The target was a KTSC domain-containing protein from Comamonadaceae.

Target sequence: MHYDKSLHRDHVKSEAVRSIGYDEREWVLQVRFNNGKLYNYFRVPPHEFHALRGAESIGAYLNREIKPYYEYEEAETEASGG

Starting nanobody sequence: DVQLVESGGGLVQPGGSLRLSCAYSGSIFGRSIMDWYRQAPGKERELVAGIVFGGSNYADSTNYADSVKGRFTISRDSAKNTVYLQMNSLKPEDTAVYYCNAKVVRRGKLNKYWGQGTQVTVSS

The two are predicted to dock like this:
Amino acid sequence: MHYDKSLHRDHVKSEAVRSIGYDEREWVLQVRFNNGKLYNYFRVPPHEFHALRGAESIGAYLNREIKPYYEYEEAETEASGG
Amino acid sequence: DVQLVESGGGLVQPGGSLRLSCAYSGSIFGRSIMDWYRQAPGKERELVAGIVFGGSNYADSTNYADSVKGRFTISRDSAKNTVYLQMNSLKPEDTAVYYCNAKVVRRGKLNKYWGQGTQVTVSS
């Protein structure tokens, strides 16, 4: 799986996650971590993205409900943050 | 440890219908993905339809290639351990070998499984 688009991402309040974005056409969740790394998660259905966005702890949800279940890869780090 | 067996392929006239079945052995859990791919002679294998199992808390989520949207429907019957592809309004360009694929995460590792394929031929 490969995804080379940079999505619009909304900043979130999280110790681990800086921002999250979602491509509704391709079902790609894109996550910028506070350490600067950027990850794409593949085949994430819209309801899962909405659950992540509405979670009490976005970092905990990502680790518990996303990372174990979806293919993912690190994307190229952009020069600009976000 | 997951085995996939496709069936339901055959010869059909343009405008006709077929229902493909993919029987799976082993446990398939929520957030597992089952897909139908197809490969026509001289072409690359392409995704046709996919289903993400929703488990007990969510409905299944489905997606389709643009070329089949509105004509094909993916579904499942978990009691029968089977995923279906209902193919309506078939066209000659739908002629291909159709493959079932499963993506199952076990112990934090993604496992991918393929069936052997079933031939679909749409011709007068």
């Amino acid at each position: 799986m490969h995804y080379d688009k940079s999505l619009h991402r909304d900043h979130v309040k999280s110790e681990a996650v800086r921002s999250i974005g979602y491509d509704e056409r391709e079902w790609v969740l894109q996550v910028r971590f506070n350490n600067g790394k950027l990850y794409n998660y593949f085949r994430v259905p819209p309801h899962e993205f909405h659950a992540l966005r509405g979670a009490e702890s976005i970092g905990a949800y990502l680790n518990r409900e996303i990372k174990p279940y979806y293919e993912y890869e690190e994307a190229e780090t952009e020069a600009s943050g976000g | 440890d997951v085995q996939l067996v496709e069936s339901g392929g055959g010869l059909v006239q343009p405008g006709g219908s077929l229902r493909l079945s993919c029987a799976y052995s082993g446990s398939i859990f929520g957030r597992s993905i089952m897909d139908w791919y197809r490969q026509a002679p001289g072409k690359e294998r392409e995704l046709v339809a996919g289903i993400v199992f929703g488990g007990s808390n969510y409905a299944d989520s489905t997606n389709y290639a643009d070329s089949v949207k509105g004509r094909f429907t993916i579904s499942r019957d978990s009691a029968k351990n089977t995923v279906y592809l209902q193919m309506n309004s078939l066209k000659p360009e739908d002629t291909a070998v159709y493959y079932c694929n499963a993506k199952v995460v076990r112990r934090g590792k993604l496992n991918k499984y393929w069936g052997q394929g079933t031939q679909v031929t749409v011709s007068s």

All structures and changes in binding described here were predicted computationally, and none was measured.

The first variant carried G30E/R31P/Y58M/L110Q (numbered sequentially along the chain). In the binder's CDR1, G30 had no stable contact, while R31 formed salt bridges with target E48 and E65 and lay against Y69 and Y70. Y58 in CDR2 rested on target H47, and L110 in CDR3 on target E71. These edits left predicted affinity lower, and the variant could not be placed reliably. Proline cannot reproduce arginine's salt bridges, a plausible cause, although no edit was isolated.

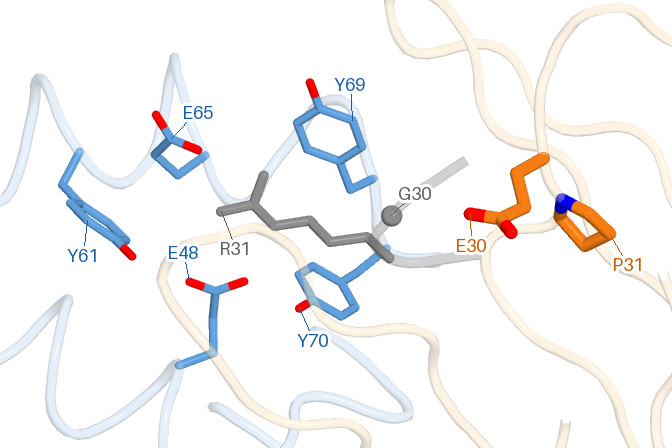
R31P and G30E near target E48, E65, Y69 and Y70, with old side chains gray, new ones orange and target residues blue. Dashes in these pictures mark polar contacts in a single prediction; some don't hold up in repeat predictions, and the text doesn't count them.

D35G/Y58F altered the starting design's D35, a CDR1 residue paired with target R43, and the tyrosine on target H47. The variant's modelled grip loosened, and its binding position was uncertain. Since phenylalanine retains the aromatic ring, removal of the salt bridge seemed the likelier cause.

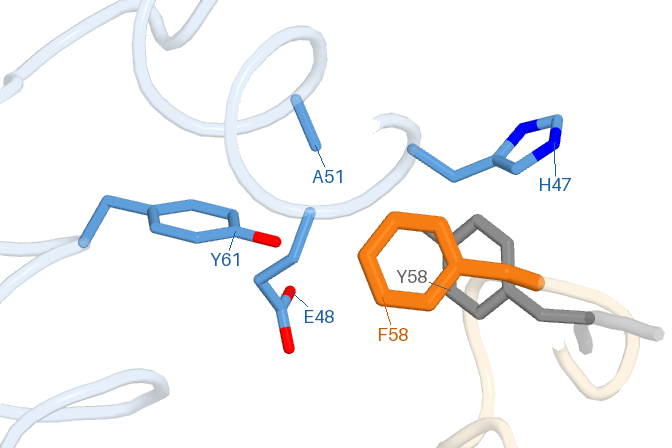
Y58F beside target H47, E48, A51 and Y61.

R31I/L110F replaced the arginine bridging target E48 and E65 and the leucine on target E71. The result was a decline in predicted binding, with no dependable pose. Isoleucine presumably left the two glutamates without a positive partner, though the bulkier phenylalanine may have contributed.

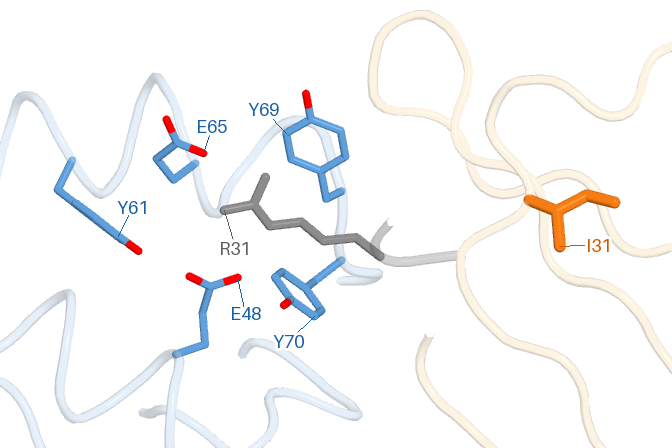
R31I among target E48, E65, Y69 and Y70.

K103S/R106L removed two positive charges from CDR3. K103 had sat close to target R43, whereas R106 had no consistent partner. Predicted affinity came out higher, and this variant became the incumbent, the design on which further edits were made. Neither new residue made a stable contact, suggesting that the gain came from relieving repulsion with target R43.

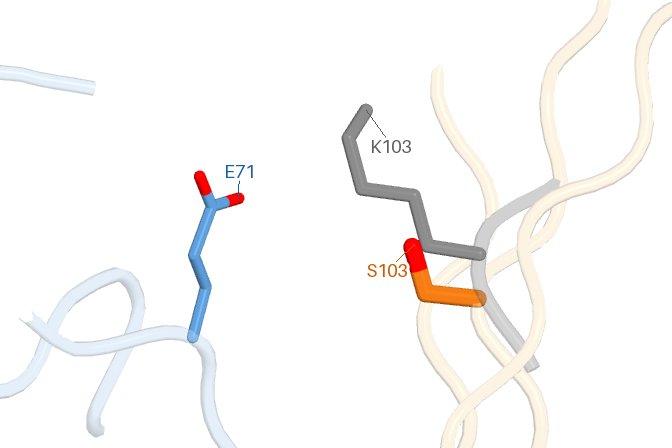
K103S with target E71.

R31I/A59G combined replacement of the arginine at target E48 and E65 with an edit to CDR2's A59, which only grazed target H47. The computed grip loosened greatly, and no reliable complex emerged. The recurrence of R31I in a weakened variant pointed to the lost salt bridges.

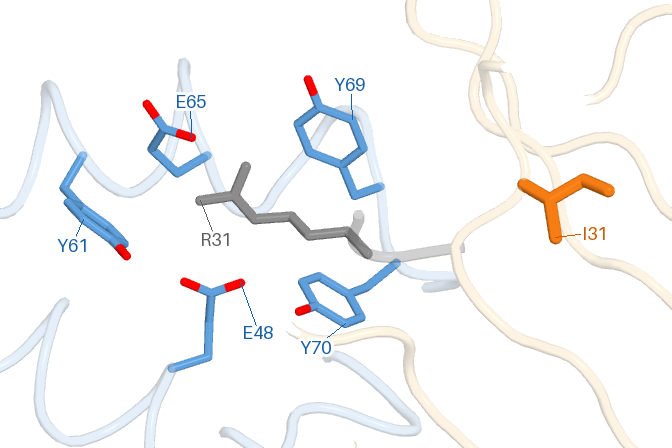
R31I facing target E48, E65, Y69 and Y70.

R31K/V52I changed the same arginine, along with the CDR2 valine lying on target P45. It brought no appreciable shift in predicted binding, and the incumbent stayed. Binder K31 kept the salt bridges to target E48 and E65 and hydrogen-bonded to the E65 backbone, while binder I52 reached target W27 and R43 as well as P45. Positive charge thus appeared to be the main requirement at position 31.

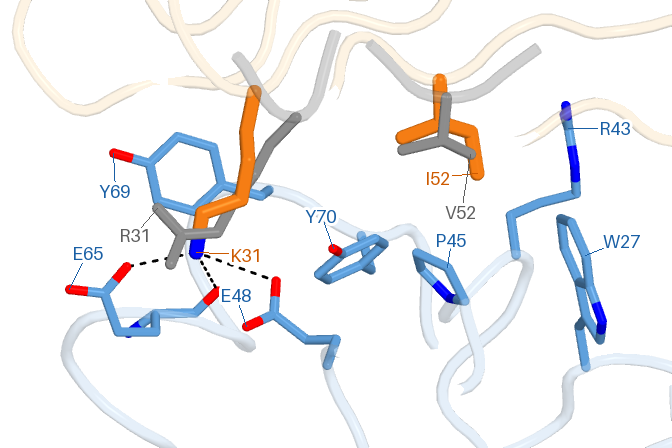
R31K and V52I with target W27, R43, P45, E48 and E65.

I33L/G50R changed two neighbours of target R43: CDR1's I33, which pressed against it, and CDR2's G50, which only brushed it. Expected affinity fell sharply, and the binder's placement was unresolved. An arginine here probably brought both crowding and like charge to target R43, although the leucine's share was unknown.

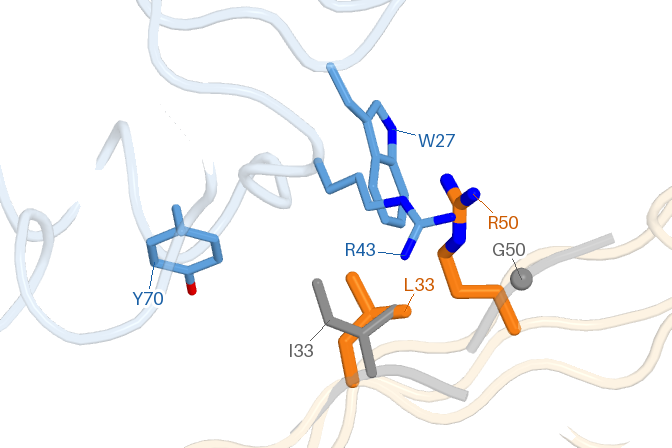
I33L and G50R near target W27, R43 and Y70.

G50D alone placed an acid at that glycine on the fringe of target R43. The modelled grip again loosened greatly, with no trustworthy pose. Because even a complementary charge was disfavoured, the position seemed to require glycine's small size or backbone freedom.

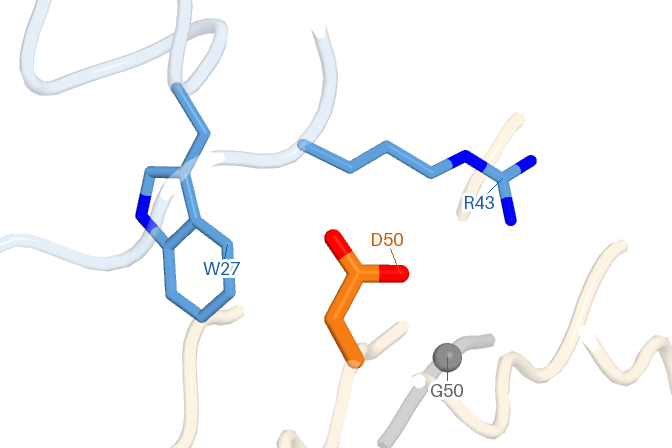
G50D near target W27 and R43.

L110A shortened a CDR3 leucine that, in the incumbent, only skimmed target P68 through E71. Predicted binding improved, and the edit was carried forward. Binder A110 settled against target E71, binder V105 gained contacts with target Y70 and E71, and binder G108 formed a backbone-to-backbone hydrogen bond with target Y72. The smaller side chain apparently let the loop approach the target's strand.

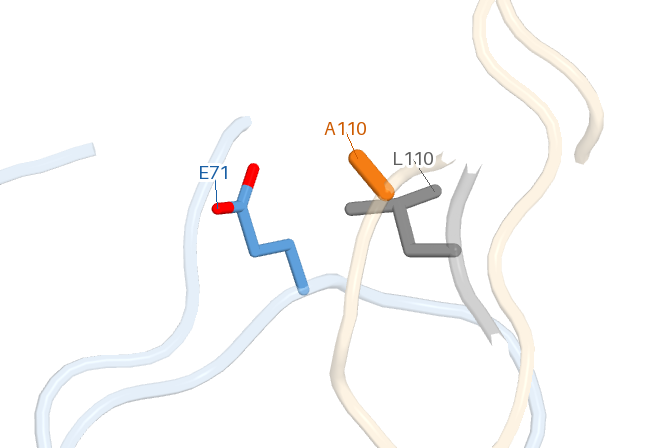
L110A beside target E71.

R31H/Y58M/A59F/A110G altered the arginine paired with target E48 and E65, both CDR2 residues near target H47, and the alanine on target E71. Computed affinity ended up lower. Binder H31 lay against target Y69 and Y70 without salt bridges, and binder G110 scarcely reached target E71. In CDR2, M58 contacted target H47 and E48, while F59 remained peripheral. Histidine, shorter and mostly uncharged, was probably a poor substitute for arginine.

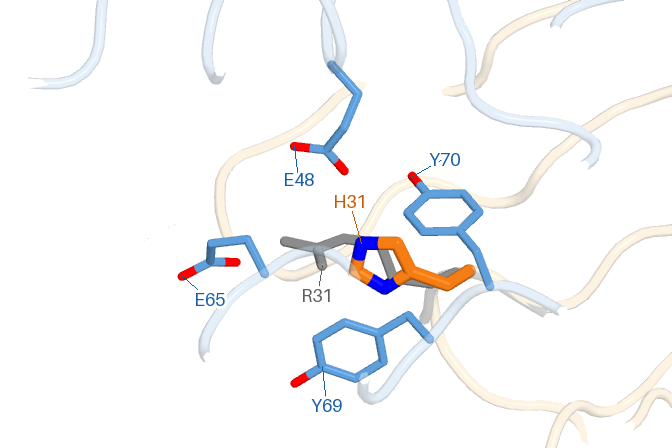
R31H with target E48, E65, Y69 and Y70.

G30S/R31S/G50L/G108N replaced that arginine and three binder glycines: G30 and G50, marginally touching target Y69 and R43 respectively, and G108, bonded to target Y72. The predicted grip weakened drastically, and no pose could be assigned with confidence. Earlier variants cast suspicion on R31S and G50L, but their effects could not be separated.

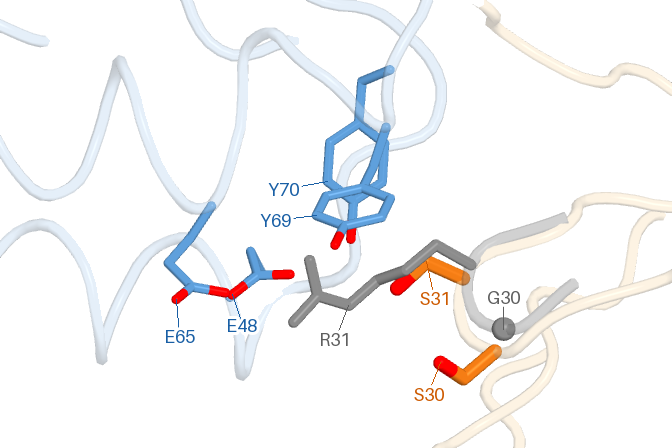
R31S and G30S near target E48, E65, Y69 and Y70.

D35Y/G108A changed the acid paired with target R43 and the glycine bonded to target Y72. A steep decline in predicted binding followed, leaving the complex ill defined. Both replacements of D35 had now accompanied losses, consistent with a need for its charge, though alanine might also have distorted CDR3.

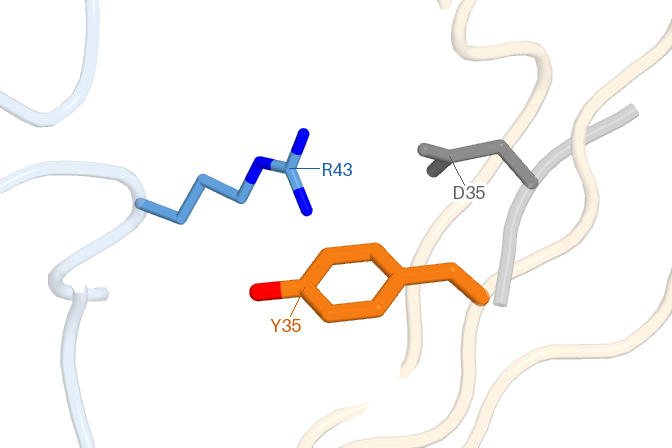
D35Y beside target R43.

In M34I/A110R/N111Y/K112R, only A110 among the incumbent's edited residues had a steady partner, target E71. The edits left expected affinity lower. Binder R110 touched target E71 and hydrogen-bonded to the Y69 backbone, and binder R112 formed a salt bridge with target E71; the other two remained unengaged. However, binder S61, V105 and G108 lost their respective interactions with target H47, E71 and Y72. Bulk at position 110 may have displaced the loop, costing more than the new contacts supplied.

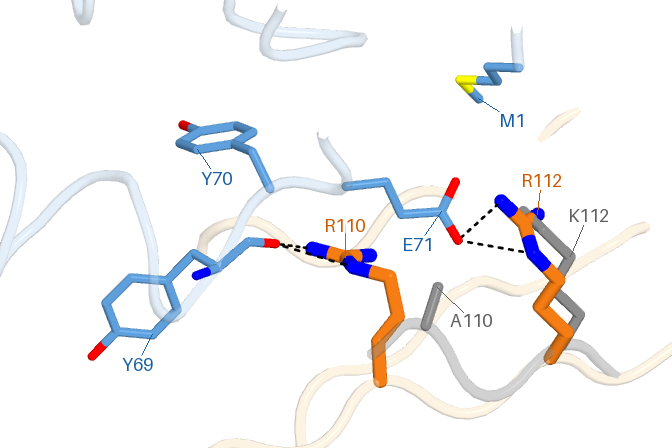
A110R and K112R with target M1, Y69, Y70 and E71.

F29S/S32A changed two CDR1 residues with no lasting target contact. The modelled grip tightened, making this variant the incumbent. Neither replacement engaged the target, so the contacts did not explain the gain; an effect on the loop presenting R31 was one possibility.

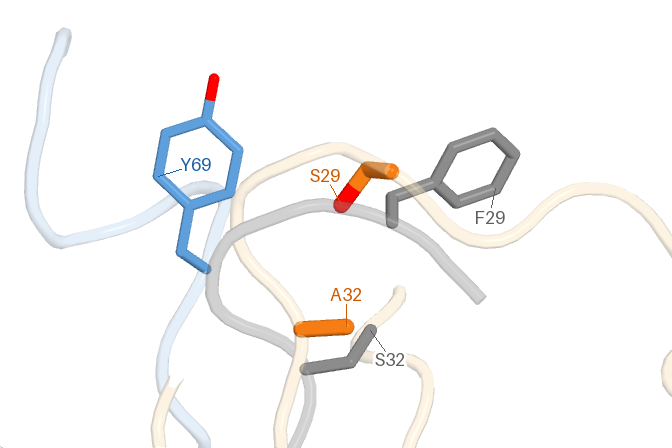
F29S and S32A with target Y69.

I51F enlarged a CDR2 residue that hardly met target R43. It produced a large decline in predicted binding. The phenylalanine remained equally marginal, and binder A59 gained a backbone hydrogen bond to target H47. Neither observation accounted for the loss, which may have reflected disturbed packing within the nanobody.

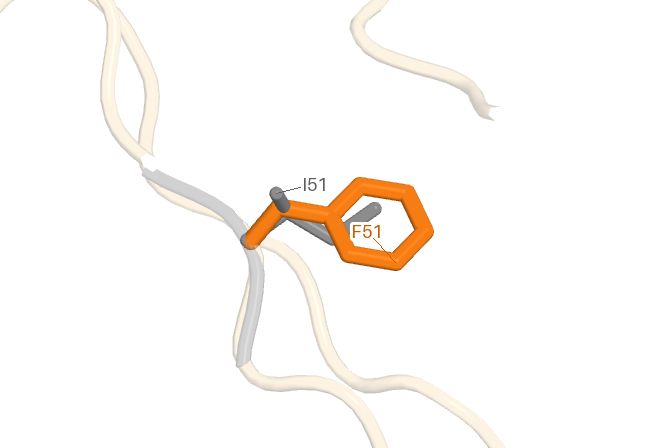
I51F, with no target residue near enough to be drawn.

G30S/Y58H/N111Q/K112Q replaced the tyrosine on target H47 and three binder residues then lacking stable contacts. Predicted affinity rose, and all four edits entered the incumbent. Binder H58 still rested on target H47 and the others stayed unengaged, so no contact singled out the responsible edit.

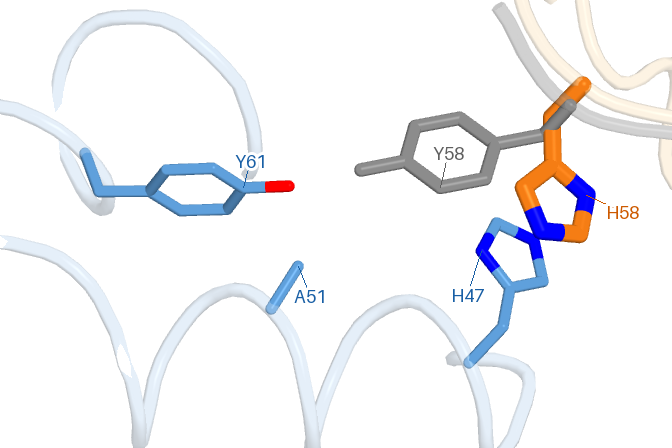
Y58H beside target H47, A51 and Y61.

V52L/R107Y/K109R/A110R altered the valine on target P45, two CDR3 residues grazing target Y72 and E71, and the alanine against target E71. The computed grip loosened greatly. Binder L52 spread across target W27, R43 and P45, and binder Y107 gained packing and a backbone hydrogen bond with target P68. Yet binder R109 and R110 made little or no contact, and binder R31 and G108 lost their hydrogen bonds to the target backbone. As before, arginine at position 110 may have unseated CDR3.

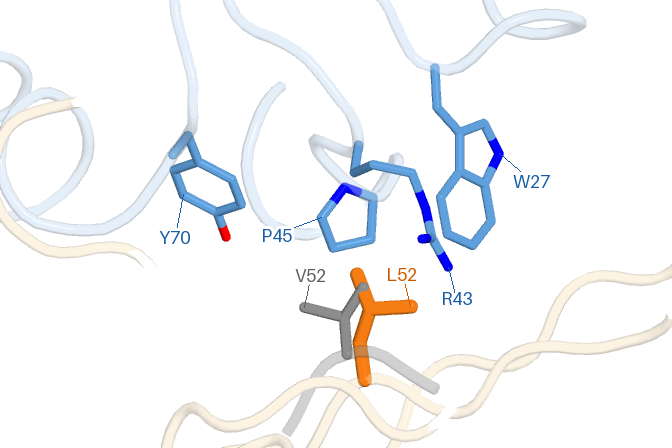
V52L among target W27, R43, P45 and Y70.

V52A/H58Y shortened the valine on target P45 and restored the tyrosine at target H47. Predicted binding declined sharply. Binder A52 touched target W27 and P45, and the tyrosine kept the H47 contact, but binder S61 slid from target P45 to P46. CDR3 also lost V105's contact with target E71 and G108's bond to target Y72, suggesting that the whole binder had shifted.

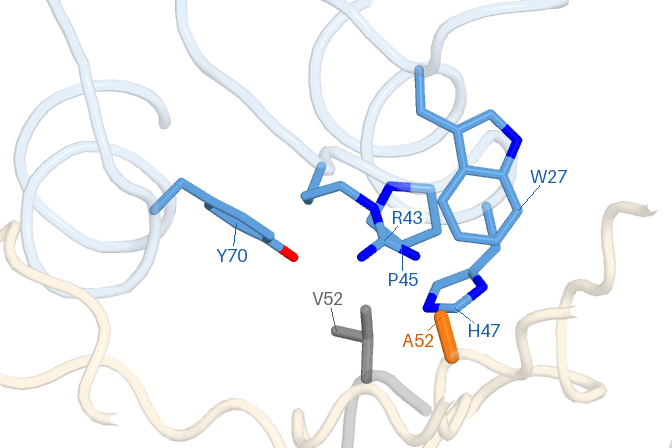
V52A among target W27, R43, P45 and H47.

The best design overall therefore carried F29S/G30S/S32A/Y58H/K103S/R106L/L110A/N111Q/K112Q. It had a confidently modelled interface and was predicted to bind far better than the starting nanobody.

Final sequence: DVQLVESGGGLVQPGGSLRLSCAYSGSISSRAIMDWYRQAPGKERELVAGIVFGGSNHADSTNYADSVKGRFTISRDSAKNTVYLQMNSLKPEDTAVYYCNASVVLRGKAQQYWGQGTQVTVSS

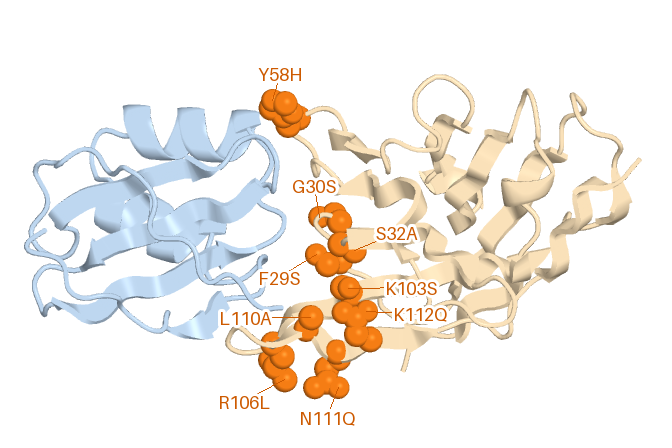
The final complex, with the target pale blue, the binder pale orange and side chains differing from the start as orange spheres.

Taken together, the predictions favoured a binder with two charged anchors: a long positive side chain at position 31 for target E48 and E65, and aspartate at 35 for target R43, with binder I33 packed alongside. They favoured a medium, branched side chain at 52 over target P45 and a ring at 58, histidine in the best design, against target H47, while framework S61 and N63 covered target W27. In CDR3 they favoured alanine at 110, which apparently let V105 lie along target Y69 to E71 and G108 bond to the backbone of target Y72. The changes they argued against, often on the evidence of combined edits, were neutralising either anchor, adding a side chain at 50, putting phenylalanine at 51 or bulk at 110, and placing positive charge near target R43.